Researcher: Which surface of the target does this antibody Fv cover?

Modeller: It covers charged loops and neighbouring, partly hydrophobic helices on endoribonuclease YbeY from Actinomycetota. Every structure and binding effect here is computed, not measured.

Researcher: The target sequence is: MIELDLIDAPEELGPPALAALAAAGVDDGHLAIELVDAERIGELNREHRGRDRPTDVLSFPVDATGPAVEPRELGDVVICPEHTEDLIEAVVHGVLHLCGYDHEADGGEMLALQARVLEGL

The starting Fv, numbered sequentially along each chain, is: VH: EVQLVQSGAEVKKPGSSVKVSCKASGYIFYVYPISWVRQAPGQGLEWMGVIRMVRGRINYAQKFQGRVTITADESTSTAYMELSSLRSEDTAVYYCARHHDYGIYGFDYWGQGTLVTVSS VL: NFMLTQPHSVSESPGKTVTISCTRSSGKISDNDVQWYQQRPGSAPTTVIYEDDERPSGVPDRFSGSIDSSSNSASLTISGLKTEDEADYYCQSYDVKNRVYVFGGGTKLTVL

Modelled complex:
Amino acid sequence: MIELDLIDAPEELGPPALAALAAAGVDDGHLAIELVDAERIGELNREHRGRDRPTDVLSFPVDATGPAVEPRELGDVVICPEHTEDLIEAVVHGVLHLCGYDHEADGGEMLALQARVLEGL
Amino acid sequence: EVQLVQSGAEVKKPGSSVKVSCKASGYIFYVYPISWVRQAPGQGLEWMGVIRMVRGRINYAQKFQGRVTITADESTSTAYMELSSLRSEDTAVYYCARHHDYGIYGFDYWGQGTLVTVSS
Amino acid sequence: NFMLTQPHSVSESPGKTVTISCTRSSGKISDNDVQWYQQRPGSAPTTVIYEDDERPSGVPDRFSGSIDSSSNSASLTISGLKTEDEADYYCQSYDVKNRVYVFGGGTKLTVL
Repeated sequence: MIELDLIDAPEELGPPALAALAAAGVDDGHLAIELVDAERIGELNREHRGRDRPTDVLSFPVDATGPAVEPRELGDVVICPEHTEDLIEAVVHGVLHLCGYDHEADGGEMLALQARVLEGL
Repeated sequence: EVQLVQSGAEVKKPGSSVKVSCKASGYIFYVYPISWVRQAPGQGLEWMGVIRMVRGRINYAQKFQGRVTITADESTSTAYMELSSLRSEDTAVYYCARHHDYGIYGFDYWGQGTLVTVSS
Repeated sequence: NFMLTQPHSVSESPGKTVTISCTRSSGKISDNDVQWYQQRPGSAPTTVIYEDDERPSGVPDRFSGSIDSSSNSASLTISGLKTEDEADYYCQSYDVKNRVYVFGGGTKLTVL
């Protein structure tokens, strides 16, 4: 069972997140999607990626690829609308990261999956 | 390897239109946006517009709004840029450029360029 | 709508170090990443720096990028200059609000 928390985020972000999870074969766990301002996401980006600037989306995975721990925690997706061209795309991108995909090292697998999910919405 | 191969040079008369093609290979065409950038002789790079095929988004630089049309054909992995009402100032080399990975706001691969000469 | 201003030209001797500046006219240079492109005469541009300071595979580590928030600028630094580095260099950033890609005016590097 998926438990999705939308924090300061419109309900329309729910279905894209669930579609991304289904495409990744994830049918159990908790995740949160939170919208934040540029200042807040810049702080997070500096702390976790060492970049002192705003960004569109950050993912903080917990249990994505390891043995399931009860309750399963997939992690958090944090999105800054001010730096995001497409919130639906950012949600799908962030959720696939929570599921263990990494487009920088995978030869295009993640971005191809992302595109398929978005096409089916 | 990723390649962007553009159509050949063209000579056009003022008032006509030109359509430049950009055939992509070596990657999943649909996934990465394509921009068009031009460079007049002895001048700098000038961004014209972008097509983002995922979710069908197109943006044009204000200078070209109303004269430029950017399209793509996934079945042939080819992007197109059409510029209408040509004038001598449109004489330039036109480049297609593939956008970098998600979250990076720049270009990682460029076509070889297409010289368009507008003269009477 | 912001502009990116570069010096028109710079020159330096082989083996030396050159820095090319890219100053943003409004808003903060840190609002979005800065890319740098090299264009040799008669050739298409190629990326030498992306995301402020990252190098694509195959670009030598004598190319480096940096950001200076106090001067609202980005810089491309090329150490150990070689004659093959003689080219035009462009910075580029993105205006998310207006959805436009902005290039600097370009800098001609001469290696004497």

The first round makes light-chain Ser30Trp and Asp33Tyr. The serine grazes target Asp52, Arg53 and Pro54, and the aspartate grazes Arg53. Is binding tighter, looser or the same?

Modeller: Looser, by prediction, so the starting design remains the parent. The tryptophan rests on target Pro54 and the tyrosine on Arg53, but heavy-chain Asp101 and Tyr102 lose some packing. The larger rings may shift how the Fv sits.

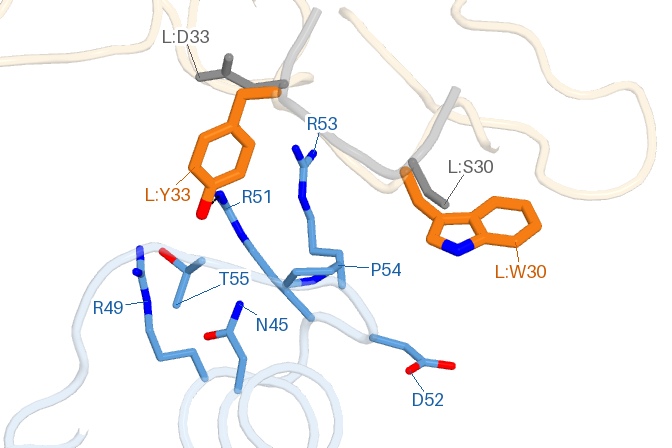
Light-chain Ser30Trp and Asp33Tyr near target Asp52, Arg53 and Pro54, with old side chains gray, new ones orange and target residues blue. Here and below, any dashes link polar atoms that lie close in one sampled model; some don't hold up in repeat predictions, and the text doesn't count them.

Researcher: Take heavy-chain Asp101Thr with light-chain Val96Ile. The aspartate lies against target His103 and hydrogen-bonds to it, while the valine touches target His83. Does the pair favour or disfavour binding?

Modeller: It is predicted to favour binding, and this design becomes the parent. The threonine keeps the packing without the hydrogen bond, and heavy-chain Tyr102 gains a backbone hydrogen bond with target His103. The isoleucine reaches target Glu85 as well as His83. Either substitution could be improving the fit.

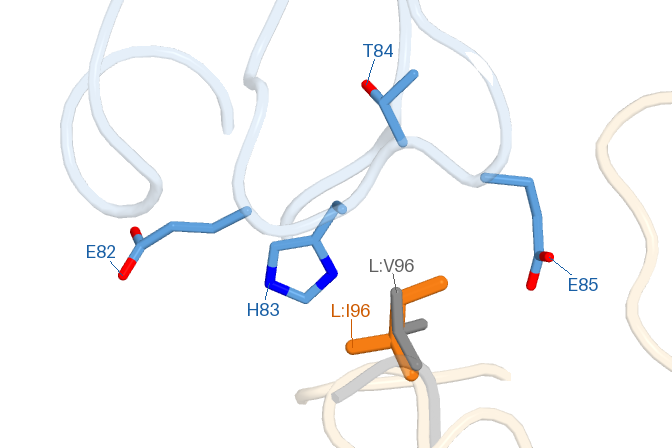
Light-chain Val96Ile beside target His83 and Glu85.

Researcher: What about heavy-chain Tyr102Leu with light-chain Ile29Tyr? The tyrosine hydrogen-bonds with target Asp56 and His103 and nestles against Asp56, Glu89 and His93. The isoleucine has no lasting contact. Does binding stay intact?

Modeller: No, predicted binding is severely impaired. No reliable bound arrangement emerges, so new contacts cannot be described. Losing the well-connected tyrosine is a plausible cause, though the light-chain substitution may contribute.

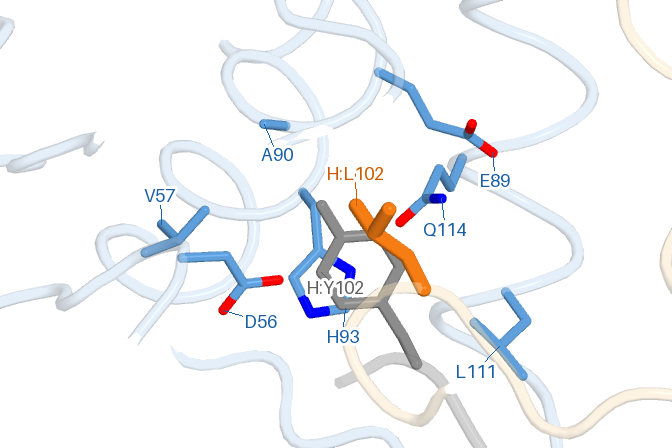
Heavy-chain Tyr102Leu among target Asp56, Glu89 and His93.

Researcher: Next are heavy-chain Val31Leu and light-chain Asp31Leu. The valine sits on target Leu111 and Ala112, and the aspartate skims target Pro54 and His83. What is the verdict?

Modeller: Modelled binding is looser than the parent's. The heavy-chain leucine keeps the same partners, and the light-chain leucine settles on target Pro54. These contacts do not explain the decline.

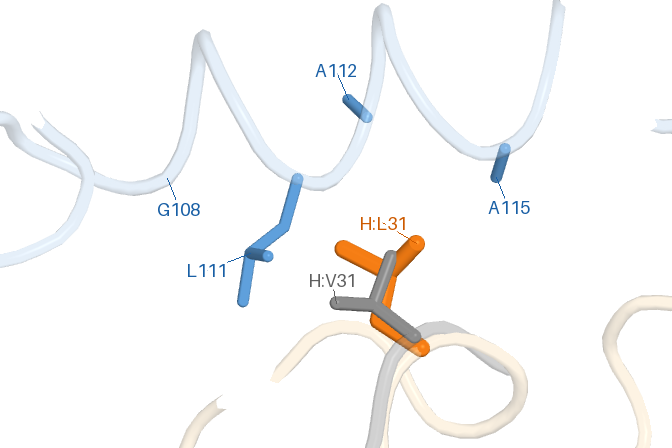
Heavy-chain Val31Leu beside target Leu111 and Ala112.

Researcher: Heavy-chain Tyr102Asn comes with light-chain Asp52Gln. The tyrosine engages target Asp56, Glu89, His93 and His103, and the aspartate forms a salt bridge with target Arg53. Is binding favoured or disfavoured?

Modeller: Strongly disfavoured, in the prediction. Both new amides only brush the target, and heavy-chain Val31 loses target Ala112. Asparagine is probably too small to replace the ring, and neutral glutamine cannot form a salt bridge.

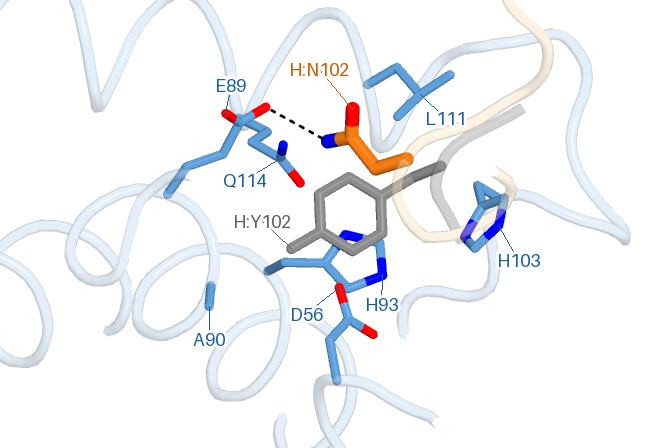
Heavy-chain Tyr102Asn among target Asp56, Glu89, His93 and His103.

Researcher: Consider heavy-chain Tyr32Phe and light-chain Asp31Arg. The tyrosine leans on target Leu111, while the aspartate skims target Pro54 and His83. Is binding preserved?

Modeller: No, it is predicted to weaken. Phenylalanine still meets target Leu111, the arginine makes only glancing contacts, and light-chain Asp33 gains a salt bridge to target Arg53. The contacts offer no clear cause.

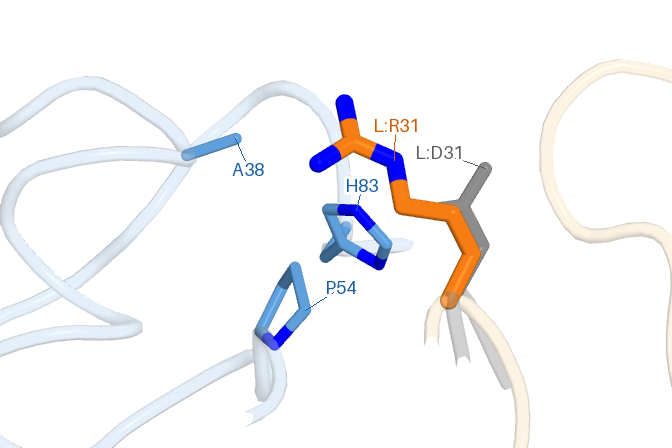
Light-chain Asp31Arg near target Ala38, Pro54 and His83.

Researcher: Now light-chain Asp33Trp and Glu51Gln. The aspartate grazes target Arg53. The glutamate holds target Arg51 through packing, a backbone hydrogen bond and a salt bridge. Tighter, looser or the same?

Modeller: Looser, as computed. Tryptophan covers target Arg53 and Pro54, but glutamine lets go of Arg51. Light-chain Asp52 also loses its salt bridge, and heavy-chain Tyr102 its backbone hydrogen bond. The added packing seems not to repay these polar losses.

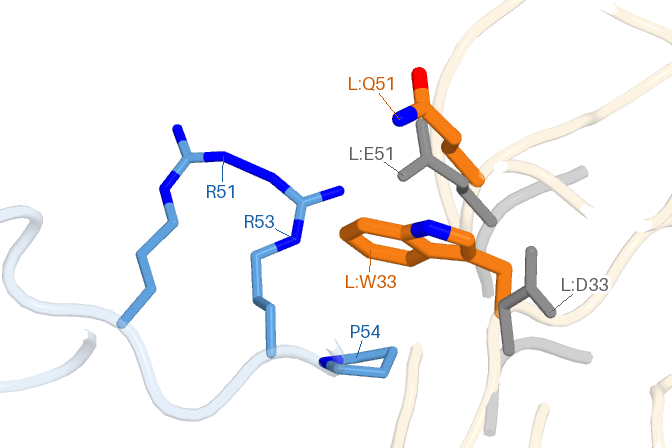
Light-chain Asp33Trp and Glu51Gln beside target Arg51, Arg53 and Pro54.

Researcher: Heavy-chain Tyr30Arg and Val31Ile follow. The tyrosine rests on target Ala115, and the valine on Leu111 and Ala112 of the same helix. Do they help or hinder binding?

Modeller: They hinder predicted binding. Arginine scarcely reaches target Ala115 and Glu119, and isoleucine keeps only Leu111. Light-chain Glu51 also loses its backbone hydrogen bond. A poorer fit against the helix's nonpolar face may be responsible.

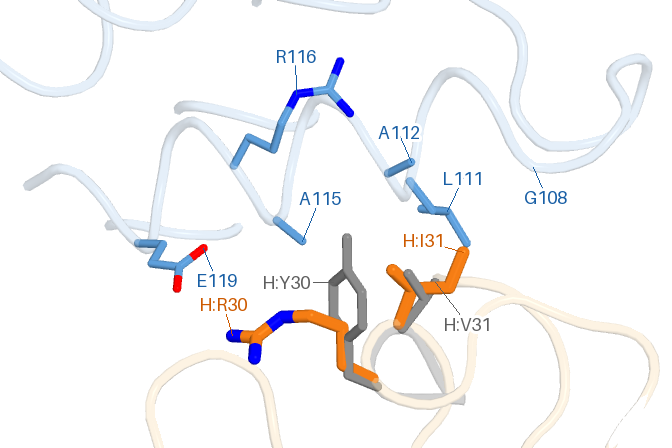
Heavy-chain Tyr30Arg and Val31Ile along target Leu111, Ala112, Ala115 and Glu119.

Researcher: Another round pairs heavy-chain Tyr32Arg with light-chain Ser30Met. The tyrosine contacts target Leu111, and the serine grazes target Asp52, Arg53 and Pro54. Does binding hold up?

Modeller: Yes, it is essentially untouched in the prediction. Arginine hardly meets target Leu111, while methionine lies against target Arg53. A loss and a gain may cancel, or neither contact may matter much. The parent stays.

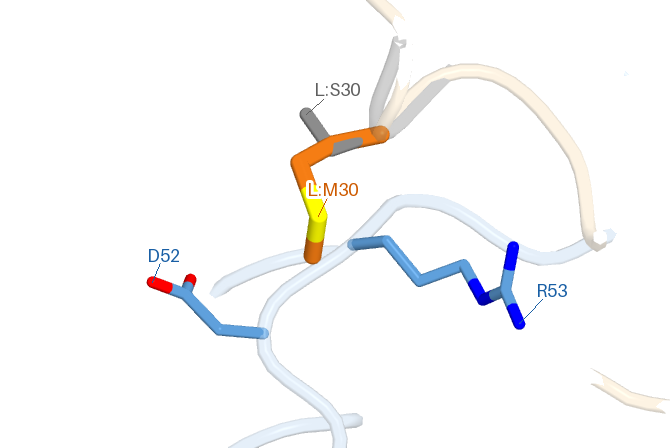
Light-chain Ser30Met beside target Asp52 and Arg53.

Researcher: Heavy-chain Val31Ile returns with heavy-chain Arg52Phe. The valine touches target Leu111 and Ala112, and the arginine forms a salt bridge with target Glu85. Your verdict?

Modeller: Looser binding is expected. Isoleucine again misses target Ala112, and phenylalanine only brushes Glu85. Heavy-chain Glu74 also comes close to the like-charged target Glu119. Poorer charge pairing probably contributes, though the substitutions cannot be separated.

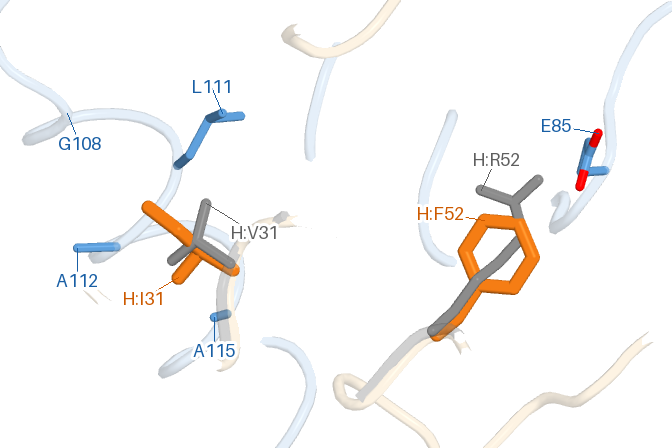
Heavy-chain Val31Ile and Arg52Phe with target Glu85, Leu111 and Ala112.

Researcher: Take heavy-chain Arg52Asn and light-chain Asp52Asn. The old residues form salt bridges with target Glu85 and Arg53, respectively. Is that favourable or unfavourable for binding?

Modeller: Unfavourable, as modelled. Both bridges disappear. Light-chain Glu51 and Glu54 pick up target Arg53, but the light chain's hold on target Arg51 loosens. Neutral amides apparently suit these charged partners less well.

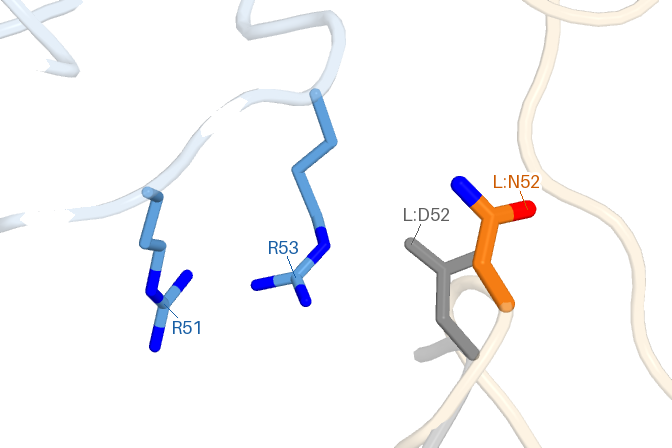
Light-chain Asp52Asn near target Arg51 and Arg53.

Researcher: What of heavy-chain Val31Gly and Tyr102Phe? The valine sits on target Leu111 and Ala112, and the tyrosine combines ring packing with hydrogen bonds to target Asp56 and His103. Is binding left intact?

Modeller: No, computed binding falls sharply. Phenylalanine still packs among target Asp56, Glu89 and His93 but makes neither hydrogen bond. Glycine has no stable contact, and heavy-chain Val54 and Arg55 lose target Ala115 and Leu118, respectively. The missing hydroxyl, the missing valine side chain or both could be responsible.

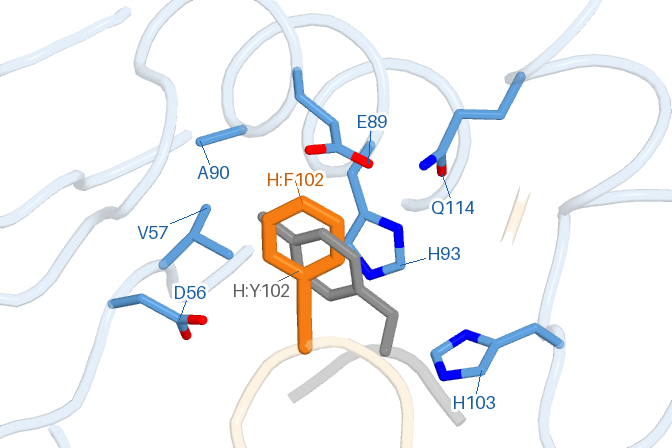
Heavy-chain Tyr102Phe among target Asp56, Val57, Glu89 and His93.

Researcher: Now heavy-chain Tyr32Leu and Tyr105Arg. The first tyrosine leans on target Leu111, and the second only skirts target Asp56, His83 and Glu85. Tighter, looser or unchanged?

Modeller: Tighter, by prediction, and both substitutions join the parent. Leucine makes little contact with target Leu111, but arginine hydrogen-bonds to the backbone of target His83. Heavy-chain Arg52 and Arg57 add packing against target Glu85 and Asp86. A long, positive side chain plausibly suits this acidic region, though its effect is not isolated.

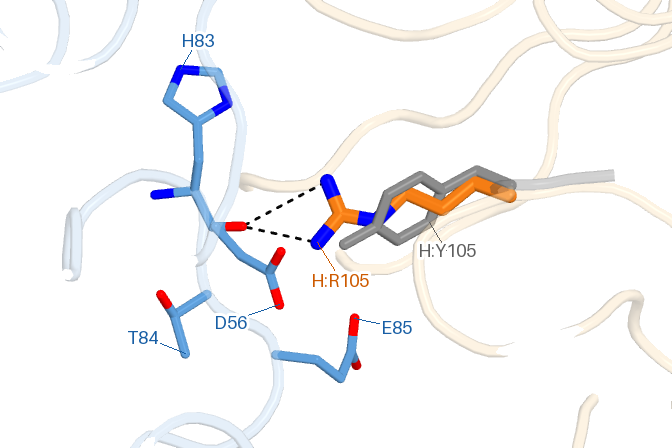
Heavy-chain Tyr105Arg near target Asp56, His83 and Glu85.

Researcher: Consider heavy-chain Ile28Val with light-chain Glu51Tyr. The isoleucine grazes target Ala112. In this parent the glutamate bridges to target Arg53, with packing and a backbone hydrogen bond to Arg51. Does the pair favour or disfavour binding?

Modeller: It is predicted to do neither, so the parent stays. Valine makes no lasting contact, and heavy-chain Arg57 loses its bridge to target Glu89. Tyrosine keeps both contacts with target Arg51 and hydrogen-bonds to Arg53, which may compensate for the lost charge.

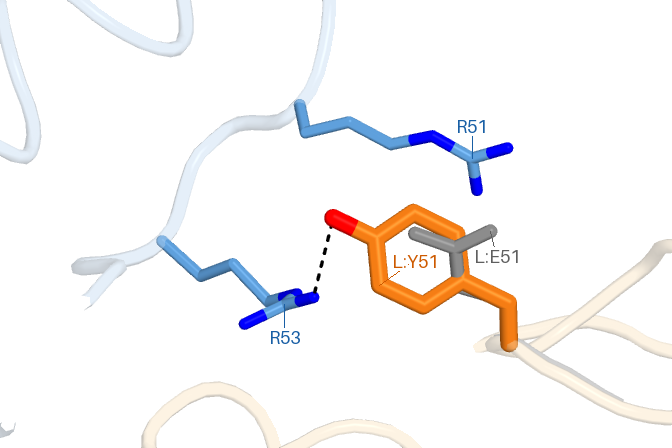
Light-chain Glu51Tyr beside target Arg51 and Arg53.

Researcher: Which design is best overall?

Modeller: The one carrying heavy-chain Tyr32Leu, Asp101Thr and Tyr105Arg with light-chain Val96Ile. Its predicted binding is far better than the starting design's, and its interface is modelled with confidence.

Its sequence is: VH: EVQLVQSGAEVKKPGSSVKVSCKASGYIFYVLPISWVRQAPGQGLEWMGVIRMVRGRINYAQKFQGRVTITADESTSTAYMELSSLRSEDTAVYYCARHHTYGIRGFDYWGQGTLVTVSS VL: NFMLTQPHSVSESPGKTVTISCTRSSGKISDNDVQWYQQRPGSAPTTVIYEDDERPSGVPDRFSGSIDSSSNSASLTISGLKTEDEADYYCQSYDIKNRVYVFGGGTKLTVL

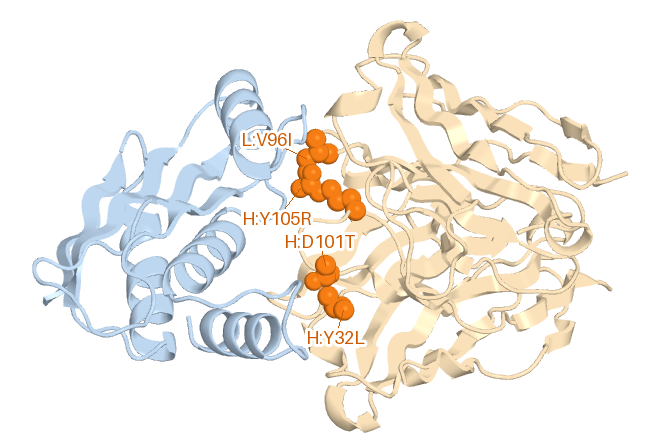
The final complex, with the target pale blue, the binder pale orange and side chains that differ from the start as orange spheres.

Researcher: What does this target want from a binder?

Modeller: Substitutions come in pairs here, so lessons about single positions are inferences. The predictions favour tyrosine at heavy-chain 102, with its ring against target Glu89 and His93 and a hydrogen bond to Asp56. Every design replacing it fares much worse.

They also favour complementary charges. Heavy-chain Arg52, Arg55, Arg57 and Arg105 and light-chain Arg99 face the target's acidic stretch from His83 to Glu89. Acidic light-chain residues 51 to 54 meet target Arg51 and Arg53, although tyrosine appears tolerated at light-chain 51.

For packing, they favour heavy-chain Tyr30, Val31 and Val54 along target Leu111, Ala115 and Leu118, heavy-chain Thr101 on target His103, and light-chain Ile96 on target His83. Heavy-chain 32 need not be aromatic. They argue against resizing heavy-chain Val31, neutralising position 52 in either antibody chain, or putting bulky residues at light-chain 31 or 33.